Designing a minibinder against a Dothideomycetes EthD domain-containing protein

The target is an EthD domain-containing protein from Dothideomycetes.

Target sequence: MAPQKEVVLKLSSMRYLKPGVSEEEFHEYASKHHAPKAALIQARHGALNVTQYHTPTACRQLLQEKLPWAVRPGWKIDDHDITISVWVRSTDDMLKIVMDPDFQALVAEDEMTTDGSKGTISAGWEEMYVEDGKIVNVEEGKSTEMSLATSWAFRIRLAL

Starting binder sequence: SDEDAEKYRKIMSFLNNTLESLRKALDEVQKKGGENAKEIMAALIKGIAATQAAKVQLYVKNKELASDEDVISILGEMI

This is the structural model for those sequences.
Amino acid sequence: MAPQKEVVLKLSSMRYLKPGVSEEEFHEYASKHHAPKAALIQARHGALNVTQYHTPTACRQLLQEKLPWAVRPGWKIDDHDITISVWVRSTDDMLKIVMDPDFQALVAEDEMTTDGSKGTISAGWEEMYVEDGKIVNVEEGKSTEMSLATSWAFRIRLAL
Amino acid sequence: SDEDAEKYRKIMSFLNNTLESLRKALDEVQKKGGENAKEIMAALIKGIAATQAAKVQLYVKNKELASDEDVISILGEMI
């Protein structure tokens, strides 16, 4: 299995709609304008996966109504409007994406619907254990994922 | 060198301040509208894109001087 030693970097950006923009306008823009243009550019520079996780007010209210036990004492329901995640083999591939003039222009357009003053970012790796209802990466009740945590942090710094 | 590090920090700080100013200007024009709002927003969007491109180029040419925060911020903000 040739790809099992490869560590894939996941970058996530948790963002908010811009004040004055409706949820309908924001999510329509993200899904119908941003995603098709971004996907073309990201894929040509080697992005392995790109996702948008849409979490509007209606979904947060549904969480409170249907899953109230999931909000434990002292916990907060996340209030981001969208999370965009990109999987790349290295920071070099992400750098190629951000250096692309088409991507720079698209990100600048996003300022009209997305609040540029707020948000969070994260970097890490993802381990899959159930995929399409099937258990993966588990053998004899144990994870088959190798511990790459120290390698991940060190390689992120060196790759940059 | 200390001189190179100081230069990098000054230029990066200027670019970050410029980006913040352009974002605030875009927000103001978008809120108020007006006769020339579309043309002004288009110019501001181009300015934002150019400022981001300059940040990326500065980083690429000076990787050894960039902080970990600079690196993650540049890469993450462009998602």

All structures and binding effects described here come from computational prediction rather than measurement.

The first mutant carries A53N, in helix 2 of the binder, and is predicted to be tolerated, ranking about level with the starting design that serves as the baseline. A53 only grazes target Q104, whereas asparagine rests against it and forms a hydrogen bond. Elsewhere, binder I72 loses its contact with target I121. A new hydrogen bond may gain little when both partners could bond to water instead, and the edit is not kept.

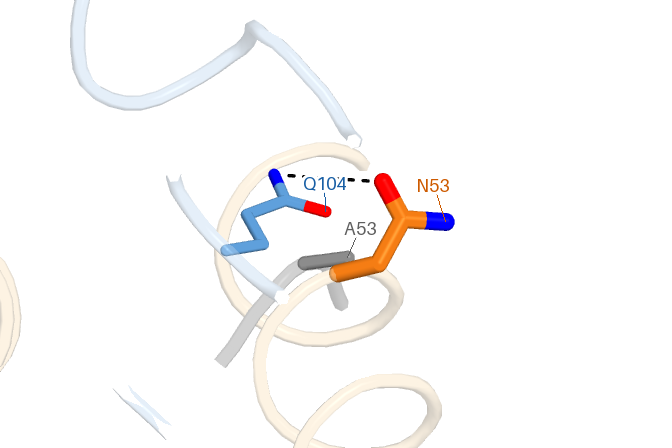
A53N beside target Q104, with the old side chain in gray, the new one in orange and the target in blue. Here and below, any dashes link polar atoms that lie close in one sampled model; the description keeps to bonds found in a majority of the models.

R23K, in helix 1, leaves the ranking essentially unchanged. Like arginine, lysine lies against target E111 and forms a salt bridge with it, so either long, positive side chain appears to serve. Binder I48 loses contact with target E111, and binder I72 with target I121, at no evident net cost. The baseline retains R23.

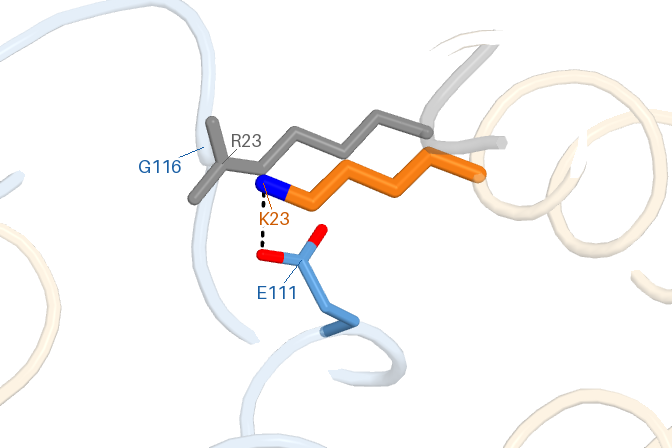
R23K with target E111 and G116.

For G76S, in helix 3, the predicted effect is neutral. Glycine makes only glancing contact with target strand residues S13 and I121, while serine settles against I121. There seems to be room for a small side chain here but no reward for adding this one, so G76 stays.

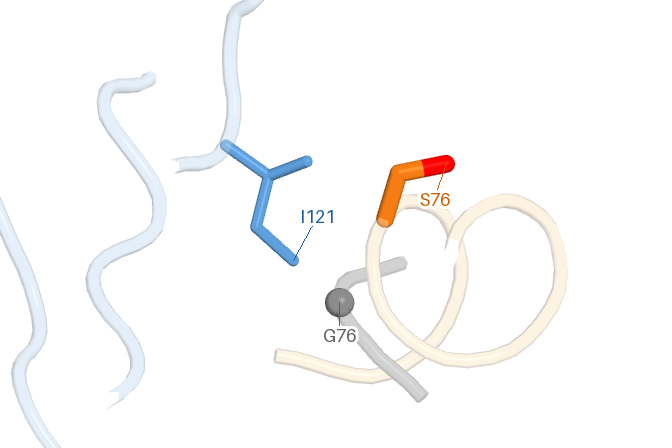
G76S beside target I121.

D27W, in helix 1, is predicted to be tolerated. Both the aspartate and the much larger tryptophan lie against K18 in a target loop. An aromatic ring can rest along a lysine side chain, which may compensate for removing a complementary negative charge. The baseline is unchanged.

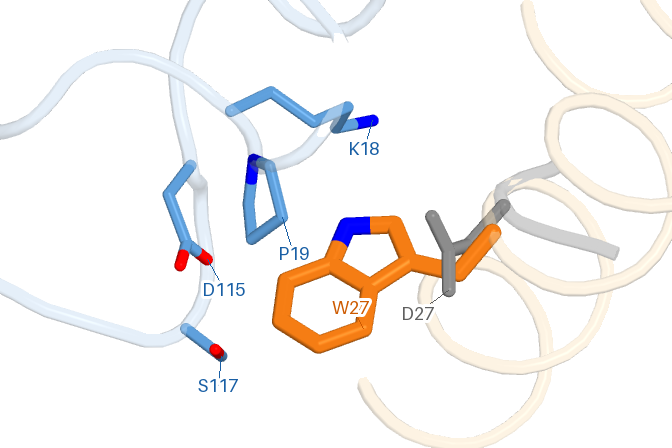
D27W with target K18, P19, D115 and S117.

The helix 3 mutant D68N ranks about the same as the baseline. D68 has no persistent partner on the target, and asparagine merely brushes target A159, while the contact between binder I72 and target I121 disappears. The charge at this peripheral position appears to matter little, and the edit is set aside.

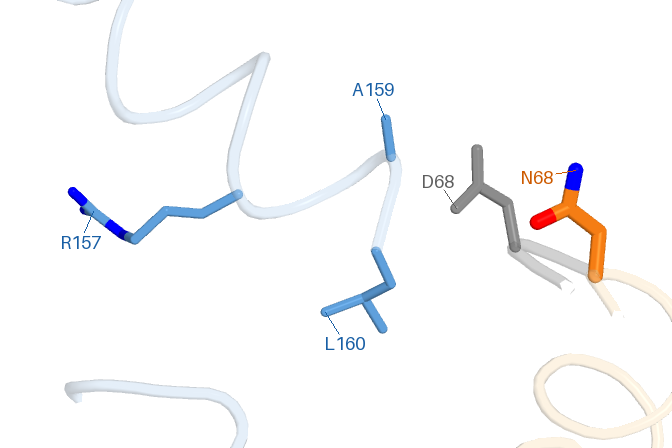
D68N with target R157, A159 and L160.

L75M, also in helix 3, has no appreciable effect on predicted binding. Leucine touches target T91 and M94, whereas methionine keeps T91 and exchanges M94 for target L11. This looks like an even trade between hydrophobic contacts, and L75 remains.

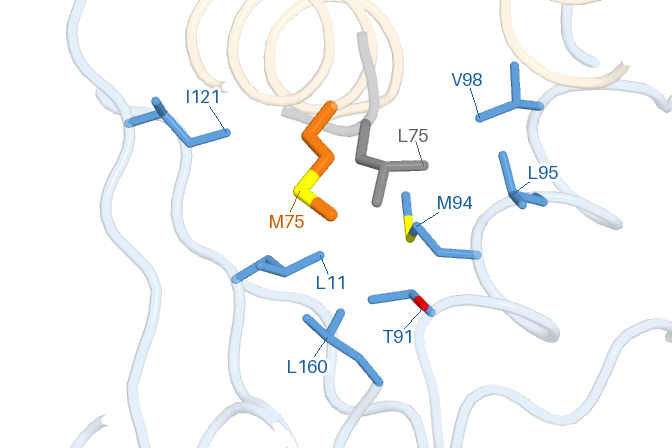
L75M with target L11, T91, M94, L95, V98, I121 and L160.

The combination Q30Y/K63M/I72N/S73E is predicted to diminish binding. In the baseline, binder Q30 lies against target K18 and M112, hydrogen bonding to K18 and to the M112 backbone. Binder I72 rests on target I121, which binder S73 only skims, and binder K63 grazes target D92 and L95. The mutant cannot be placed reliably on the target, so its new contacts are unknown. Tyrosine may fail to reproduce the bonding geometry of glutamine, and asparagine removes hydrophobic surface at position 72, but no single edit can be blamed. None is kept.

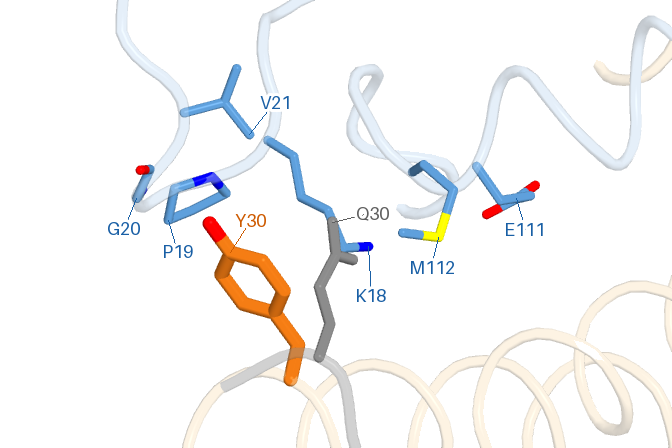
Q30Y with target K18, P19, G20, V21, E111 and M112.

I45T, in helix 2, is predicted to be tolerated. Isoleucine spans target A108, E109 and M112, while the smaller, more polar threonine reaches only A108. Helix 1 loosens too, as binder R23, D27 and Q30 lose their packing against target E111, K18 and M112, respectively. The contacts do not explain why these losses cost so little. The baseline keeps I45.

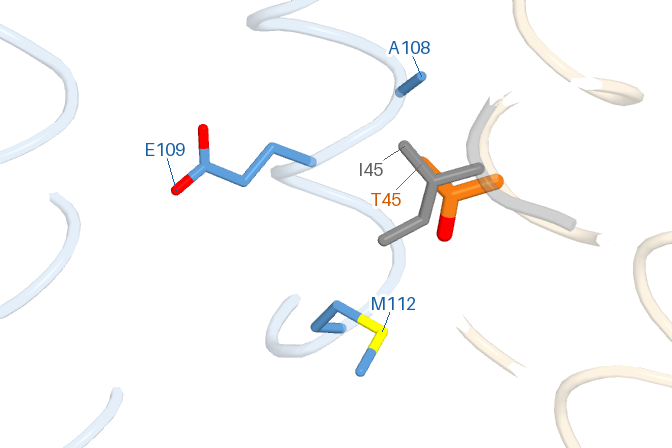
I45T with target A108, E109 and M112.

At the same position, I45V ranks level with the baseline. Valine preserves the branched, hydrophobic character of isoleucine and still meets target A108 and M112, giving up only E109. Together with the threonine mutant, this suggests that the full reach of isoleucine is dispensable, although shortening it brings no gain and the edit is not adopted.

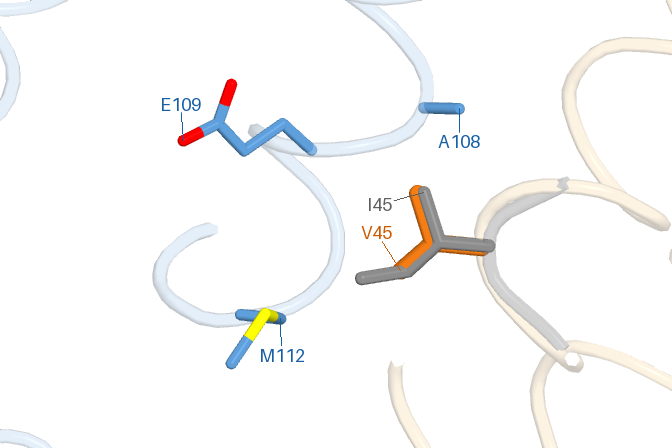
I45V with target A108, E109 and M112.

A53G, in helix 2, is predicted to be advantageous. Glycine, like alanine, makes only marginal contact with target Q104, and binder D27 loses its packing against target K18, although a salt bridge links the pair. These contacts do not account for the gain. Removing the methyl group might let the helix sit a little differently, but this is conjecture, and glycine usually makes a helix less stable. The A53G mutant becomes the baseline.

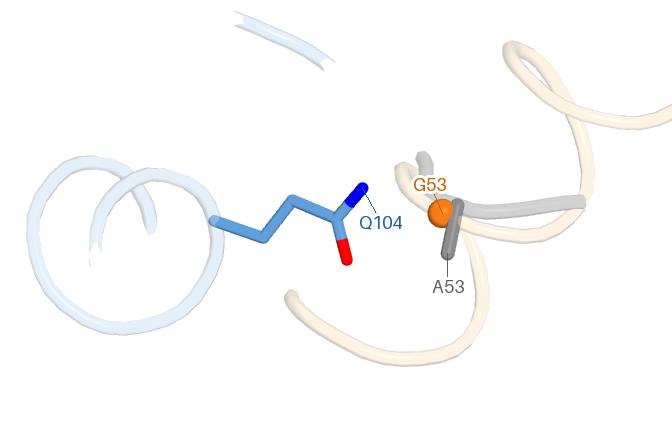
A53G beside target Q104.

On this background, V56F in helix 2 has a negative predicted effect. Valine fits against V98 and M99, a hydrophobic patch on a target helix, and no dependable binding arrangement emerges for the mutant. Since phenylalanine is also hydrophobic, size or shape is the likelier problem: its rigid ring may not fit between closely apposed helices. V56 is retained.

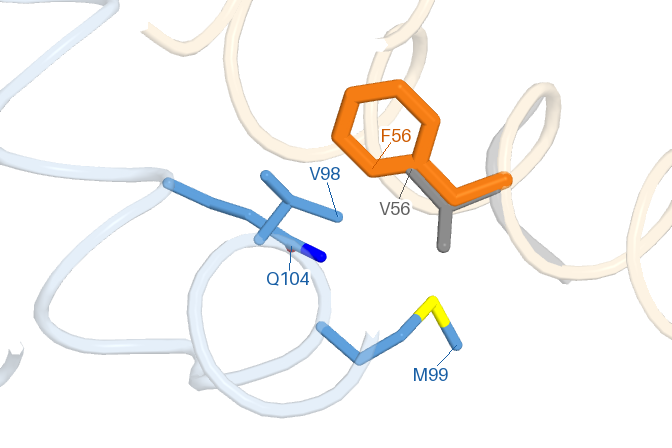
V56F with target V98, M99 and Q104.

D27E/Q30D/L75R/I79M ranks far worse than the baseline. Before the edits, binder D27 forms a salt bridge with target K18, and binder Q30 hydrogen bonds to target K18 and the M112 backbone. At the binder's C-terminal end, L75 meets target M94, and I79 nestles among target L11, S13, I84 and M94. The mutant's placement is too uncertain to assign contacts. A charged aspartate cannot donate a hydrogen bond as glutamine does, and arginine at position 75 brings a charge to hydrophobic surroundings. Either could contribute, but the effects cannot be separated, and the baseline stands.

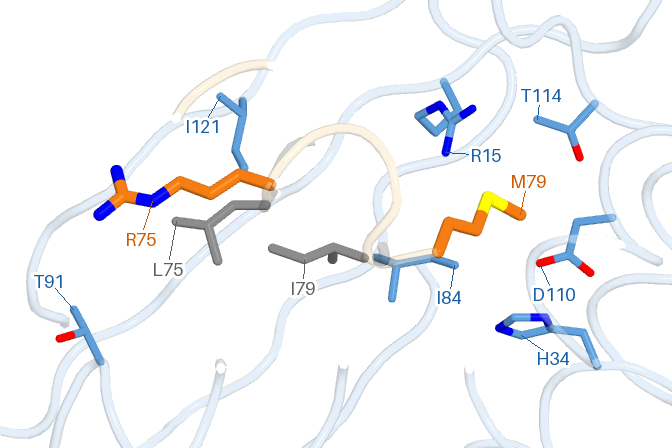
I79M and L75R with target R15, H34, I84, T91, D110, T114 and I121.

The mutant A49V/Q52R/G53S/V71I is predicted to be damaging. The original residues all touch the target lightly: binder A49, Q52 and G53 face the target stretch from Q104 to E111, and binder V71 skims target L160. The mutant yields no trustworthy complex. Every edit adds bulk, so crowding is plausible, and G53S also removes the glycine that ranks better than alanine. Which change matters most is unresolved, and none is carried forward.

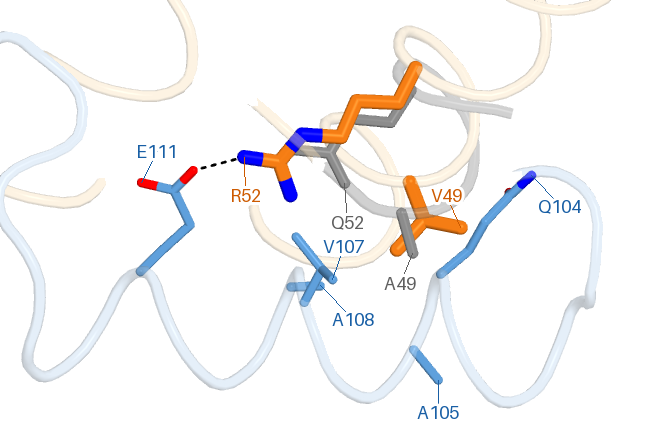
Q52R and A49V with target Q104, A105, V107, A108 and E111.

L26A, in helix 1, is predicted to diminish binding. Leucine lies against target E111, whose side chain offers nonpolar carbons beneath its charged tip. With alanine, the binder's position on the target becomes uncertain. The short side chain probably gives up that packing and may also weaken support between the binder's own helices. L26 stays.

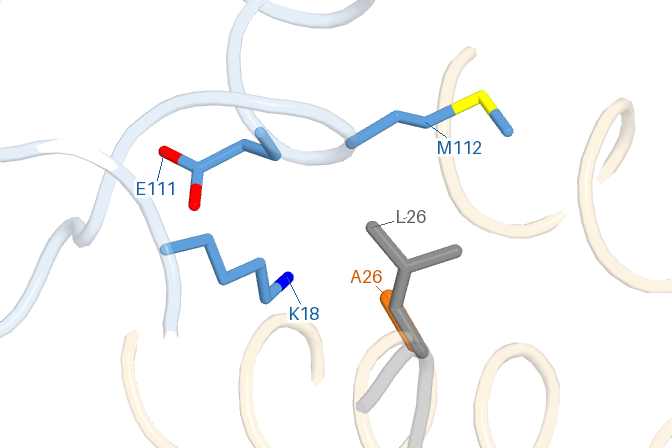
L26A with target K18, E111 and M112.

Q52L, in helix 2, is predicted to boost binding. Glutamine hovers at the edge of contact with target Q104, V107, A108 and E111, whereas leucine sits directly against V107. Binder V60 also gains a contact with target M99. A nonpolar side chain probably suits the surface around target V107 and A108 better than an amide that must shed water to approach it. Q52L joins A53G in the baseline.

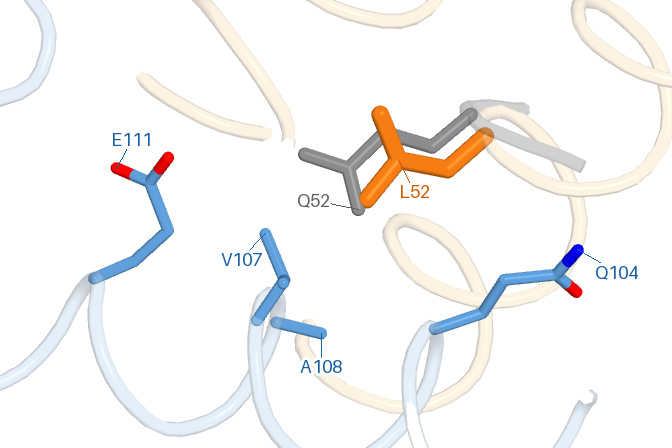
Q52L with target Q104, V107, A108 and E111.

With M78V, in helix 3, the design ranks worse. Methionine extends across target V98, F103, Q104 and V107, but valine reaches only V98 and F103. Binder L75 also loses target M94, although binder I79 picks up target I121. This largely hydrophobic site seems to favor a long, flexible side chain over a short, branched one, and M78 is retained.

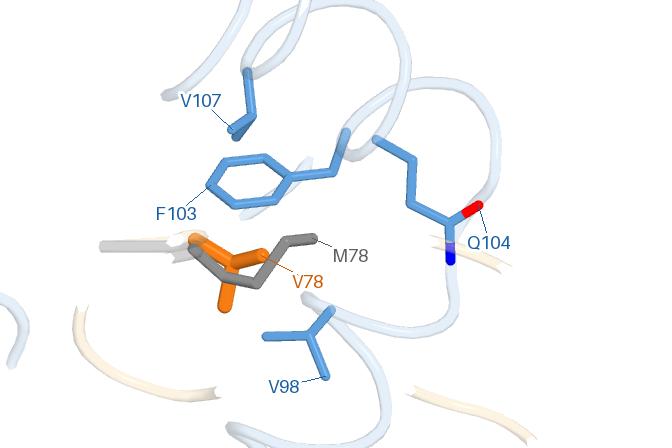
M78V with target V98, F103, Q104 and V107.

For M41K/I48R/E77D/I79M, the predicted effect is strongly positive. Binder K41 lies against target M112 as methionine does, and binder D77, like glutamate, only grazes target V107. Binder R48 preserves the packing of isoleucine against target A108 and E111 and adds a salt bridge to E111. At the binder's terminus, M79 keeps target L11, S13 and M94 and also reaches S12.

The surrounding contacts shift as well. Binder R23 gives up its salt bridge with target E111 and meets target G116, while binder A49 settles on target A105. Binder L52 and Y59 lose their packing against target V107 and L95, respectively, and binder D27 comes close to the like charge of target E111. The new salt bridge and the fit of the terminal methionine are plausible sources of the gain, but no edit is tested alone, and I79M also occurs in a mutant that ranks far worse. All four edits enter the baseline.

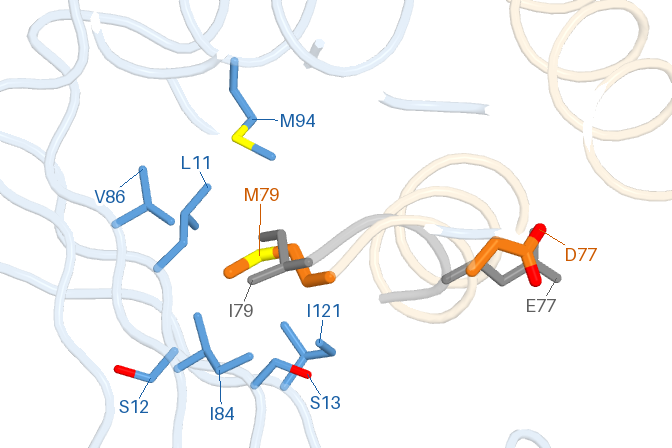
I79M and E77D with target L11, S12, S13, I84, V86, M94 and I121.

R23K/D27T/R48P/A49V is predicted to be severely damaging. In the baseline, binder R23 touches target E111 and G116, binder D27 pairs with target K18, binder R48 pairs with target E111, and binder A49 rests on target A105. No reliable complex is obtained for the mutant. The edits remove the binder's charge from both salt bridges, and proline is likely to disrupt helix 2. R23K is tolerated alone on an earlier background, while A49V appears only in combinations that rank worse, so the loss cannot be assigned to one edit. The baseline is unchanged.

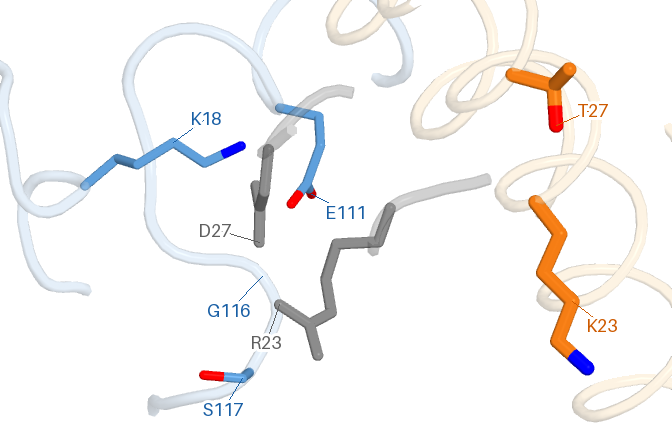
R23K and D27T, with the mutant laid onto the earlier design's pose, beside target K18, E111, G116 and S117.

The best design overall carries M41K/I48R/Q52L/A53G/E77D/I79M. It ranks far better than the starting design, and its interface is predicted with confidence.

Final binder sequence: SDEDAEKYRKIMSFLNNTLESLRKALDEVQKKGGENAKEIKAALIKGRAATLGAKVQLYVKNKELASDEDVISILGDMM

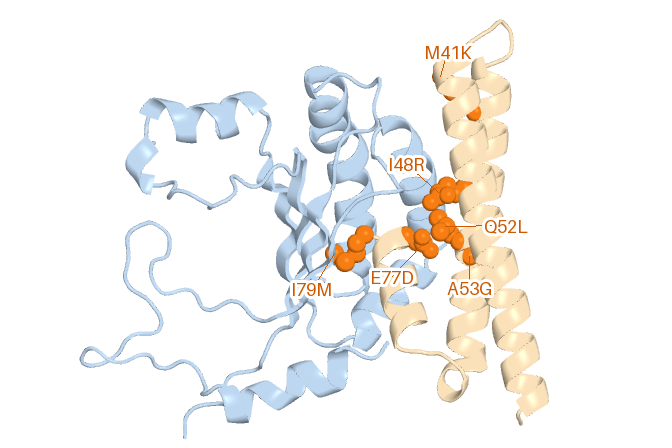
The whole final complex, with the target in pale blue, the binder in pale orange and side chains that differ from the start as orange spheres.

The predictions favor a binder that covers the target's hydrophobic surface with nonpolar side chains of the right size. On the binder, this means a compact V56 against target V98 and M99, V60 against target L95 and M99, and leucine at position 52 near target V107 and A108. A long M78 reaches target V98, F103 and Q104, and the terminal M79 meets target L11, S12, S13 and M94, though its individual benefit is unproven. Glycine is favored at binder position 53, for reasons the contacts leave open.

Around target K18, E111 and M112, the favored design combines packing with complementary polar groups. Binder L26 supplies hydrophobic bulk, Q30 an amide for hydrogen bonding, D27 a negative partner for target K18, and R48 a positive partner for target E111. Support for Q30 and R48 comes only from their contacts and from combined edits, and position 27 also accepts tryptophan. Binder positions 23, 45, 68, 75 and 76 tolerate the single edits tried without a predicted gain.

The predictions argue against a bulky ring at binder position 56 and against shortening L26 or M78. Less directly, through combined edits, they discourage replacing Q30, placing a charge at position 75, crowding positions 49, 52 and 53 together, and introducing proline into helix 2.